Scientist: A pocket lined with aromatic and aliphatic side chains, with charges around its rim, asks a binder to cover greasy surface without stranding polar groups. How does a nanobody manage that on this peptidyl-prolyl cis-trans isomerase?

The target: MSLELKAQKGDTVSVHYIGKFPGGKIFDTSMEKEAKSAGLYNAAREYRPLMVVLGTGKVIQGFDEALMGMKVNEEKEVVIPPEKAYGRSGTHPMAGKTLQFKLRVTNIKRP

The starting nanobody: QVQLQESGGGLVQAGGSLRLSCAASGNSLGRALAGWYRQAPGKEREFVAAIMNEGDTYYADSVKGRFTISRDNAKNTVYLQMNSLKPEDTAVYYCASLAVQYWGQGTQVTVSS

Predicted complex (target, then binder):
């Protein structure tokens, strides 16, 4: 019996996601079927898991934190407040928005 | 894995223009949020411009009226047209294409007086 690998800082995590605004409107997804259903499909885009190196600031804080401790094949839904996303205020179009993500980890690579 | 490639930077005199491009492969530039950020030496990375999947555009106050963001979904490419450049615009410019920010390698823009 071995312990399951849990995502930690420095790991490369592959994750599928569905990103939603409050009220359920999907604004982005890594999954082709979901993109087509939401009217977001782009034929020039490859639909595959997003690769994230945890703790490197390449993604919003709330997304990075949500992945910490997740295992391969785990699914999680998270609500990310503005202060852990694009800020409470400002000119950024996502400022002041709470974001909802459905996440599914497909791989973890430890250095 | 490099999914974003910024290009079009360089050295330009004040008042000049440059056009930056962000070409993507993979899942970087879907129909979601696409945007540009910049980081000058010794400063935090700051928002410059964004374009939503509906086509609406947003700009930082410091660049309004001088910069224009646009996209070509068929080419999976986002552009930043930079006019009336000032020395204060000197920075490395990064593109991001997801609601979860994801920076490319950046392209240097240097504006001399």

Colleague: All structures and outcomes here are computed, with effects judged from a modelled interface and nothing measured in a lab. Numbering is sequential along each chain, rather than by an antibody scheme.

At the outset, the binder's CDR3 places Val100 against target Leu50, Val59, Phe63 and Phe101. CDR1 runs past target Arg45, while CDR2 and the framework cover target His92 and Pro93. Each round is compared with the parent sequence, the best design so far.

Scientist: What happens with p.Ala32Asn in CDR1 and p.Asn53Tyr in CDR2?

Colleague: The pair scores below the parent sequence. Binder Ala32 originally rests on target Asp28, and binder Asn53 on target Leu40. The variant has no reliable placement, so neither swap can be singled out.

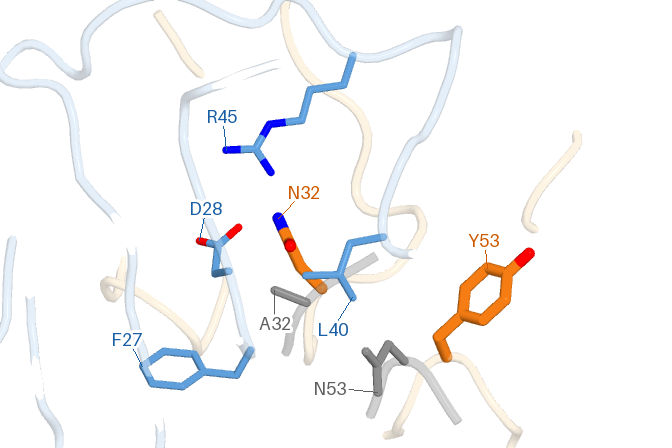
Swaps p.Ala32Asn and p.Asn53Tyr near target Phe27, Asp28 and Leu40, with old side chains gray, new ones orange and target residues blue. Only one of the repeated predictions is pictured each time, with dashes for its possible hydrogen bonds; only those that persist from model to model count as bonds in the text.

Scientist: And p.Tyr59Arg, in CDR2?

Colleague: It is predicted to bind more weakly. The tyrosine only grazes target Thr91, and the arginine variant cannot be docked with confidence. So faint a contact doesn't explain the loss.

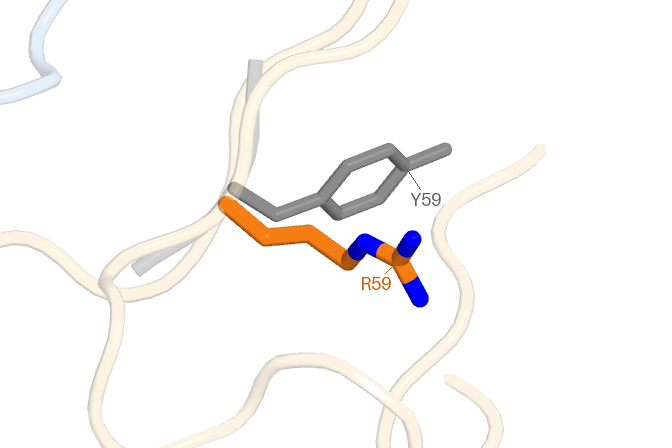
The p.Tyr59Arg swap, with no target residue close enough to draw.

Scientist: What about p.Leu29Phe in CDR1?

Colleague: It scores level with the parent sequence and isn't kept. The leucine has no consistent partner. With phenylalanine, the backbone hydrogen-bonds to target Arg45, but the ring itself finds no steady packing.

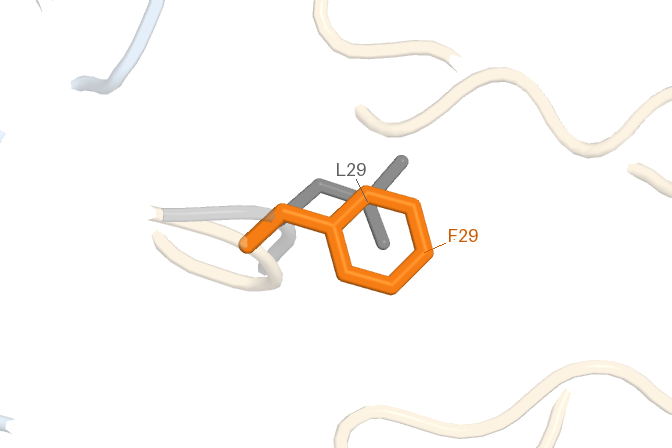
The p.Leu29Phe swap, with no target residue within drawing range.

Scientist: Suppose p.Gly30Asp in CDR1 comes with p.Leu98Asp in CDR3?

Colleague: That is expected to be a weaker binder. Binder Gly30 brushes target Arg45 and the binder's Leu98 backbone bonds to target Tyr86, whereas the variant's position is uncertain. Stripping water from a carboxylate is costly, which might count against either swap.

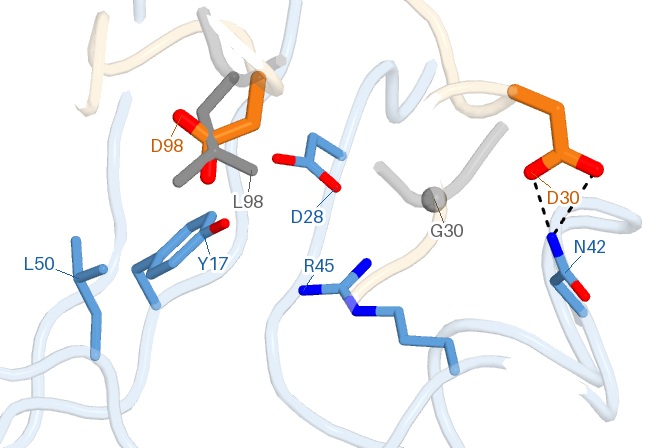
Swaps p.Gly30Asp and p.Leu98Asp with target Tyr17, Asp28, Asn42, Arg45 and Leu50.

Scientist: How does p.Arg31Ile fare in CDR1?

Colleague: It is predicted to bind more tightly and becomes the parent sequence. The arginine lies against target Leu40 and Asn42, while the isoleucine makes no lasting contact. Instead, binder Gly26 and Ser28 engage target Arg48, and binder Leu29 reaches target Leu50, though binder Phe47 leaves target Thr91. The benefit seems indirect, perhaps from the loop resettling.

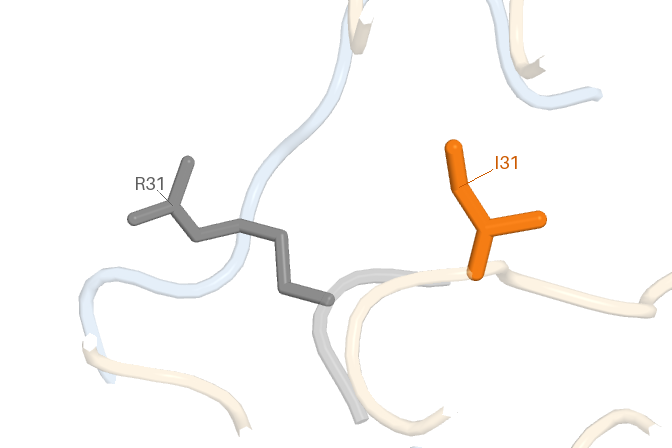
The p.Arg31Ile swap, with the old binder laid onto the new pose and no target residue near enough to draw.

Scientist: What does p.Ala99Phe do in CDR3?

Colleague: It scores below the parent sequence. The alanine sits against target Tyr17 and Asp28; the ring reaches target Tyr17, Leu50, Ile60, Phe63 and Phe101. But binder Val100 loses its backbone hydrogen bond with target Ile60, suggesting that the ring competes for its neighbour's pocket.

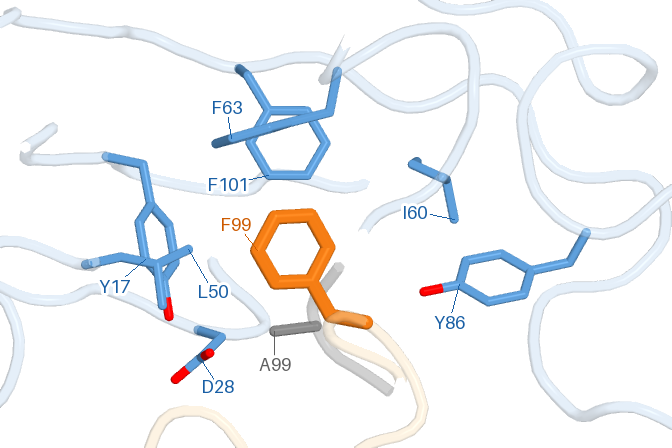
The p.Ala99Phe swap among target Tyr17, Leu50, Ile60, Phe63 and Phe101.

Scientist: And p.Asn53Trp in CDR2?

Colleague: It is expected to be a much weaker binder. In this parent sequence, binder Asn53 hydrogen-bonds to the backbone of target Phe27. Tryptophan trades that for packing on target Phe21, Lys25 and Phe27, apparently a poor substitute for a small, well-aimed amide.

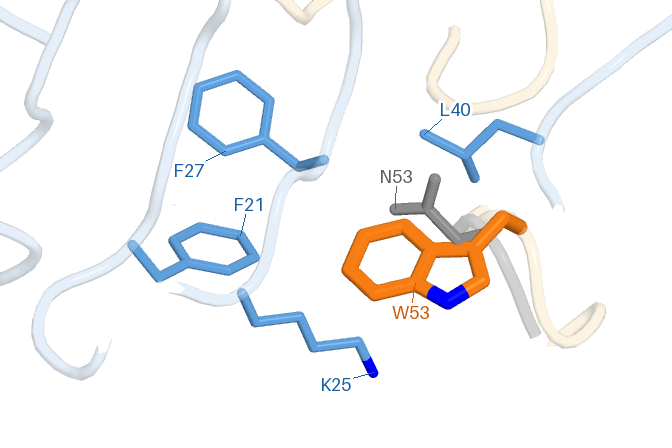
The p.Asn53Trp swap beside target Phe21, Lys25 and Phe27.

Scientist: What about p.Val100Leu in CDR3?

Colleague: Predicted binding is weaker. Leucine keeps target Phe63, Phe101 and the Ile60 backbone bond, and exchanges target Val59 for Tyr17 and Leu50. Binder Leu98 also stops packing on target Tyr86, so the longer side chain may disturb the loop's seating.

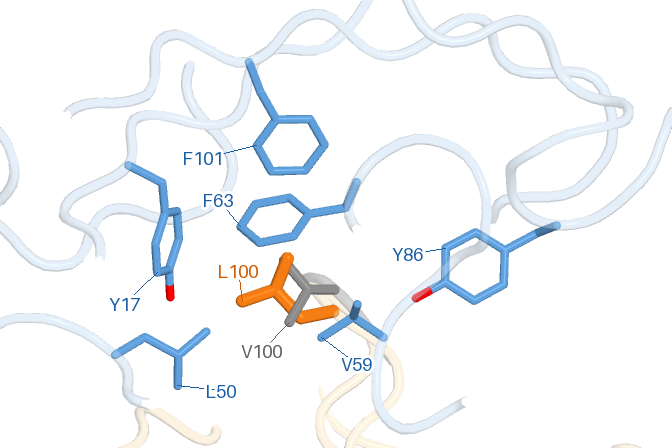
The p.Val100Leu swap among target Tyr17, Leu50, Val59, Phe63 and Phe101.

Scientist: How about p.Leu29Ile with p.Ala32Asn, both in CDR1?

Colleague: Together they score above the parent sequence, and both carry forward. Binder residue 29 loosens its contact with target Leu50. Residue 32, without a steady partner as alanine, now hydrogen-bonds to target Asp28 and the Phe27 backbone. An amide suits those polar groups, but neither swap is tested alone, and the same asparagine appears in the first round's lower-scoring pair.

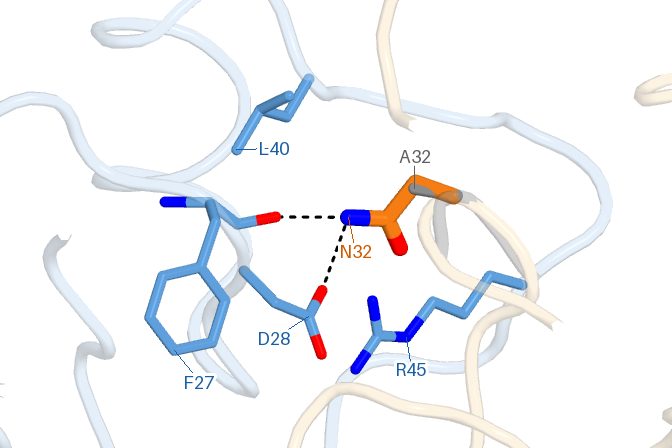
The p.Ala32Asn swap near target Phe27 and Asp28.

Scientist: What comes of p.Asn27Asp in CDR1 plus p.Asn53Tyr?

Colleague: That variant is predicted to bind more weakly. Binder residue 27 only skims the target near Arg48 in either form. Binder Tyr53 leans on target Lys25 and Leu40, and binder residues 32 and 53 both lose their bonds to the target's Phe27 backbone.

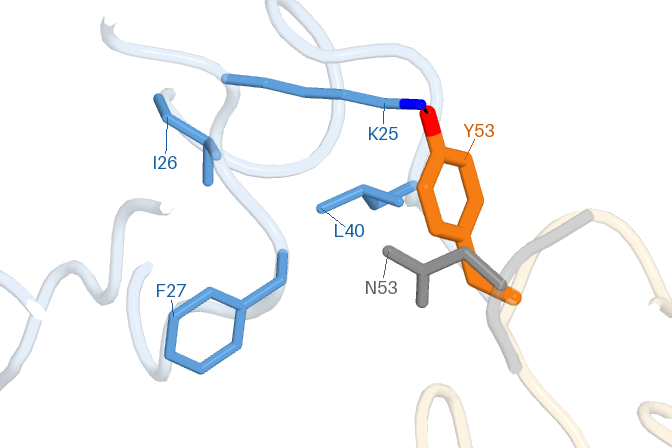
The p.Asn53Tyr swap near target Lys25, Phe27 and Leu40.

Scientist: And p.Asn53Tyr with p.Gly30Ser in CDR1?

Colleague: It scores below the parent sequence. Binder residue 30, previously just brushing target Arg45, bonds to target Asp28, and the tyrosine bonds to target Lys25. Yet both bonds to the target's Phe27 backbone vanish again. That casts suspicion on the shared tyrosine without isolating it.

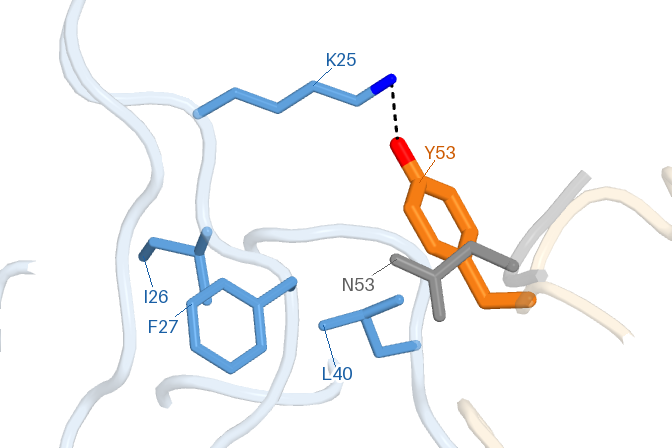
The p.Asn53Tyr swap with target Lys25, Ile26, Phe27 and Leu40.

Scientist: What if p.Asn53Tyr accompanies p.Ala99Phe?

Colleague: Expect a far weaker binder. The tyrosine spreads over target Phe21, Lys25, Phe27 and Leu40, and the phenylalanine moves from alanine's place by target Asp28 into the pocket. The added packing seems not to repay the lost bonds from binder Asn32, Asn53 and Val100 to the target's backbone.

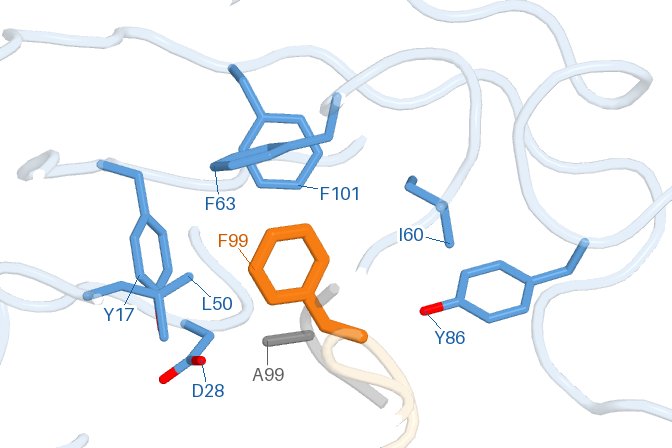
The p.Ala99Phe swap with target Tyr17, Ile60, Phe63 and Phe101.

Scientist: And p.Ala99Phe alone on this parent sequence?

Colleague: It scores far below, so this swap suffices for a large drop. Here the ring leaves target Asp28 for Phe27, and binder Asn32 loses its hold on both. The ring's position varies between rounds, but each placement costs a neighbour its hydrogen bonding.

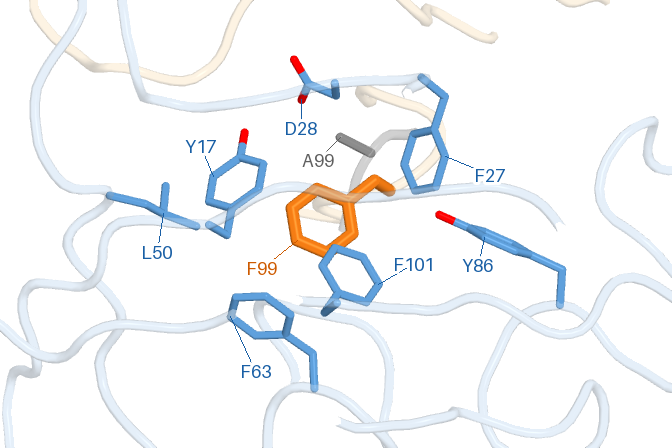
The p.Ala99Phe swap near target Phe27, Asp28 and Tyr86.

Scientist: What about p.Tyr58Ile in CDR2 with p.Val100Trp?

Colleague: The pair is predicted to bind much more weakly. Binder residue 58 stays on target Pro93. Tryptophan keeps valine's pocket partners and bonds to target Tyr17 and Asp28, but the backbone bond with target Ile60 goes. So do the bonds from binder Asn32 to target Phe27 and binder Tyr37 to target His92. Excess bulk is plausible, though the swaps can't be separated.

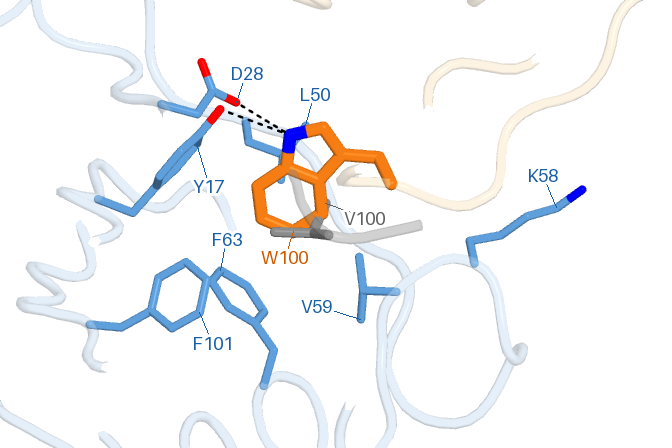
The p.Val100Trp swap among target Tyr17, Asp28, Val59, Phe63 and Phe101.

Scientist: How does p.Ala99Arg do?

Colleague: It scores far below the parent sequence. Where alanine simply touches target Asp28, arginine forms a salt bridge and also bonds to target Tyr17. However, it approaches the like-charged target Arg45, and binder Asn32 no longer packs on Asp28. Crowding and repulsion may outweigh the bridge.

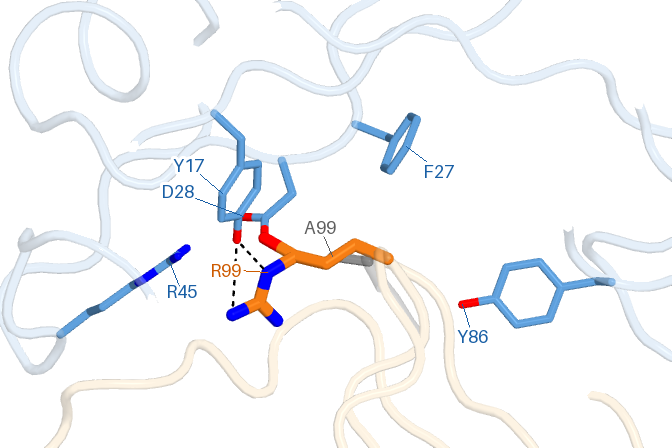
The p.Ala99Arg swap near target Tyr17, Asp28 and Arg45.

Scientist: And p.Ala99Tyr?

Colleague: It is expected to be a much weaker binder. The ring lies on target Phe21, Phe27 and Met94 instead of Asp28. Binder Asn32 lets go of target Asp28, and binder Leu98 of target His92. Every larger residue tried here disrupts other contacts, which points to size.

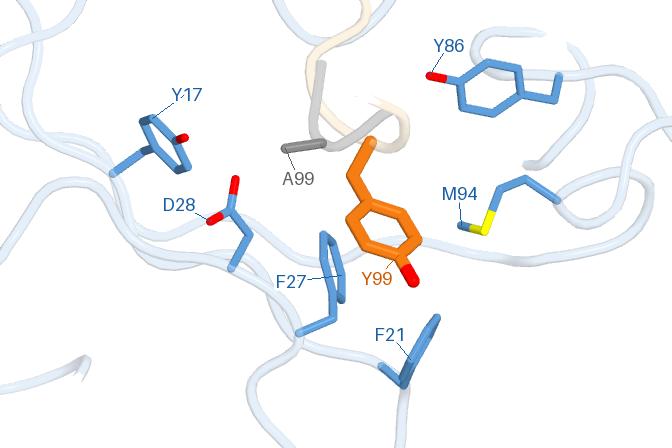
The p.Ala99Tyr swap beside target Phe21, Phe27 and Met94.

Scientist: What does p.Tyr102Phe change in CDR3?

Colleague: Predicted binding is essentially unchanged, and the parent sequence stays. The ring shifts from target Leu50 and Lys58 to Val59, so the hydroxyl appears dispensable.

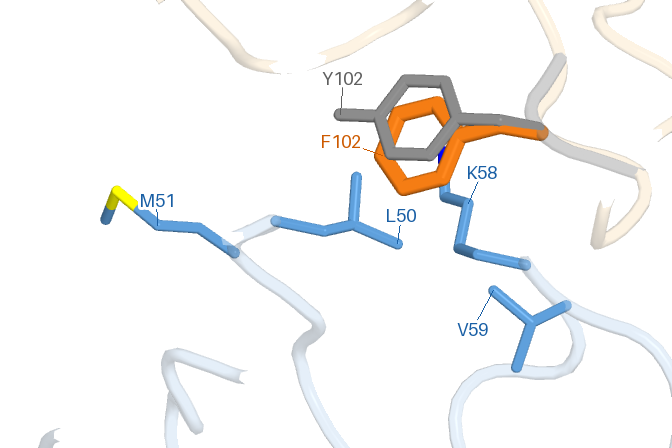
The p.Tyr102Phe swap near target Leu50, Lys58 and Val59.

Scientist: And p.Gln101Gly, also in CDR3?

Colleague: It is predicted to bind more tightly and is kept. Glycine gives up packing on target Ile60 and Tyr86 but retains the backbone bond to Tyr86. Binder Ala99 gains target Phe27, binder Val100 gains target Tyr17, and binder Ile29 packs on target Leu50. Removing the side chain may let the loop settle more snugly.

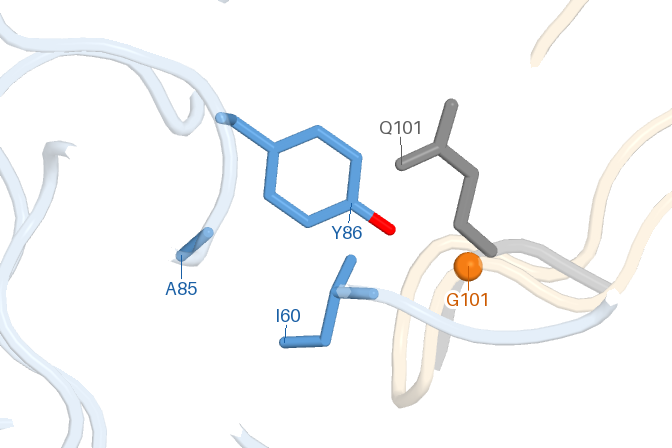
The p.Gln101Gly swap beside target Ile60, Ala85 and Tyr86.

Scientist: What about p.Ala50Leu with p.Tyr58His, both in CDR2?

Colleague: They score below the parent sequence. Both positions still touch target Pro93, but binder Ile29 loses target Leu50 and binder Leu98 loses target His92. The local contacts don't reveal which swap is responsible.

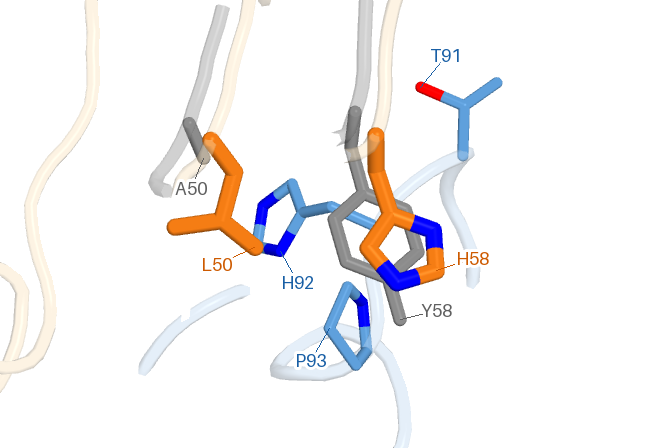
Swaps p.Ala50Leu and p.Tyr58His near target Thr91, His92 and Pro93.

Scientist: Which design comes out best overall?

Colleague: The one carrying p.Leu29Ile, p.Arg31Ile, p.Ala32Asn and p.Gln101Gly. It scores far above the start, with a confidently predicted interface.

Its sequence: QVQLQESGGGLVQAGGSLRLSCAASGNSIGINLAGWYRQAPGKEREFVAAIMNEGDTYYADSVKGRFTISRDNAKNTVYLQMNSLKPEDTAVYYCASLAVGYWGQGTQVTVSS

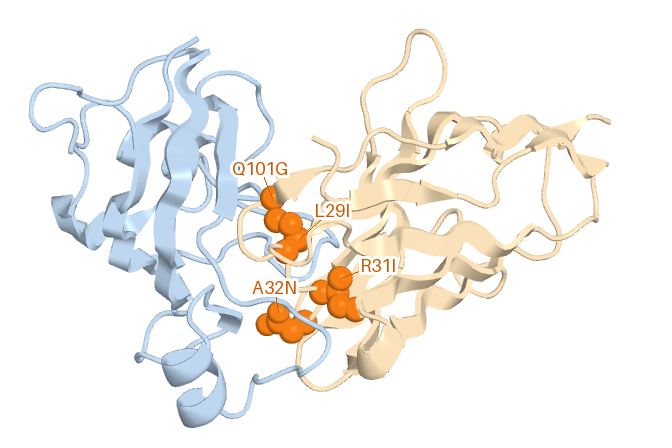
The whole final complex, with the target pale blue, the binder pale orange and side chains that differ from the start as orange spheres.

Scientist: So what does this target want from a binder?

Colleague: The predictions favor a compact CDR3. That means valine at binder position 100, in the pocket of target Tyr17, Leu50, Val59, Phe63 and Phe101, flanked by alanine at 99 and glycine at 101, with backbone bonds to target Ile60 and Tyr86.

At the rim, they favor small amides at binder positions 32 and 53, both bonding to the target's Phe27 backbone and the former also to Asp28. Isoleucine is preferred to arginine at binder 31. The best model also keeps binder Tyr37, Phe47, Ala50, Met52 and Tyr58 over the target's His92–Pro93 patch, and a salt bridge from binder Glu54 to target Lys25.

They disfavor aromatic rings at binder 53, larger side chains at 99 or 100, and added contacts that come at the expense of existing hydrogen bonds to the target's backbone.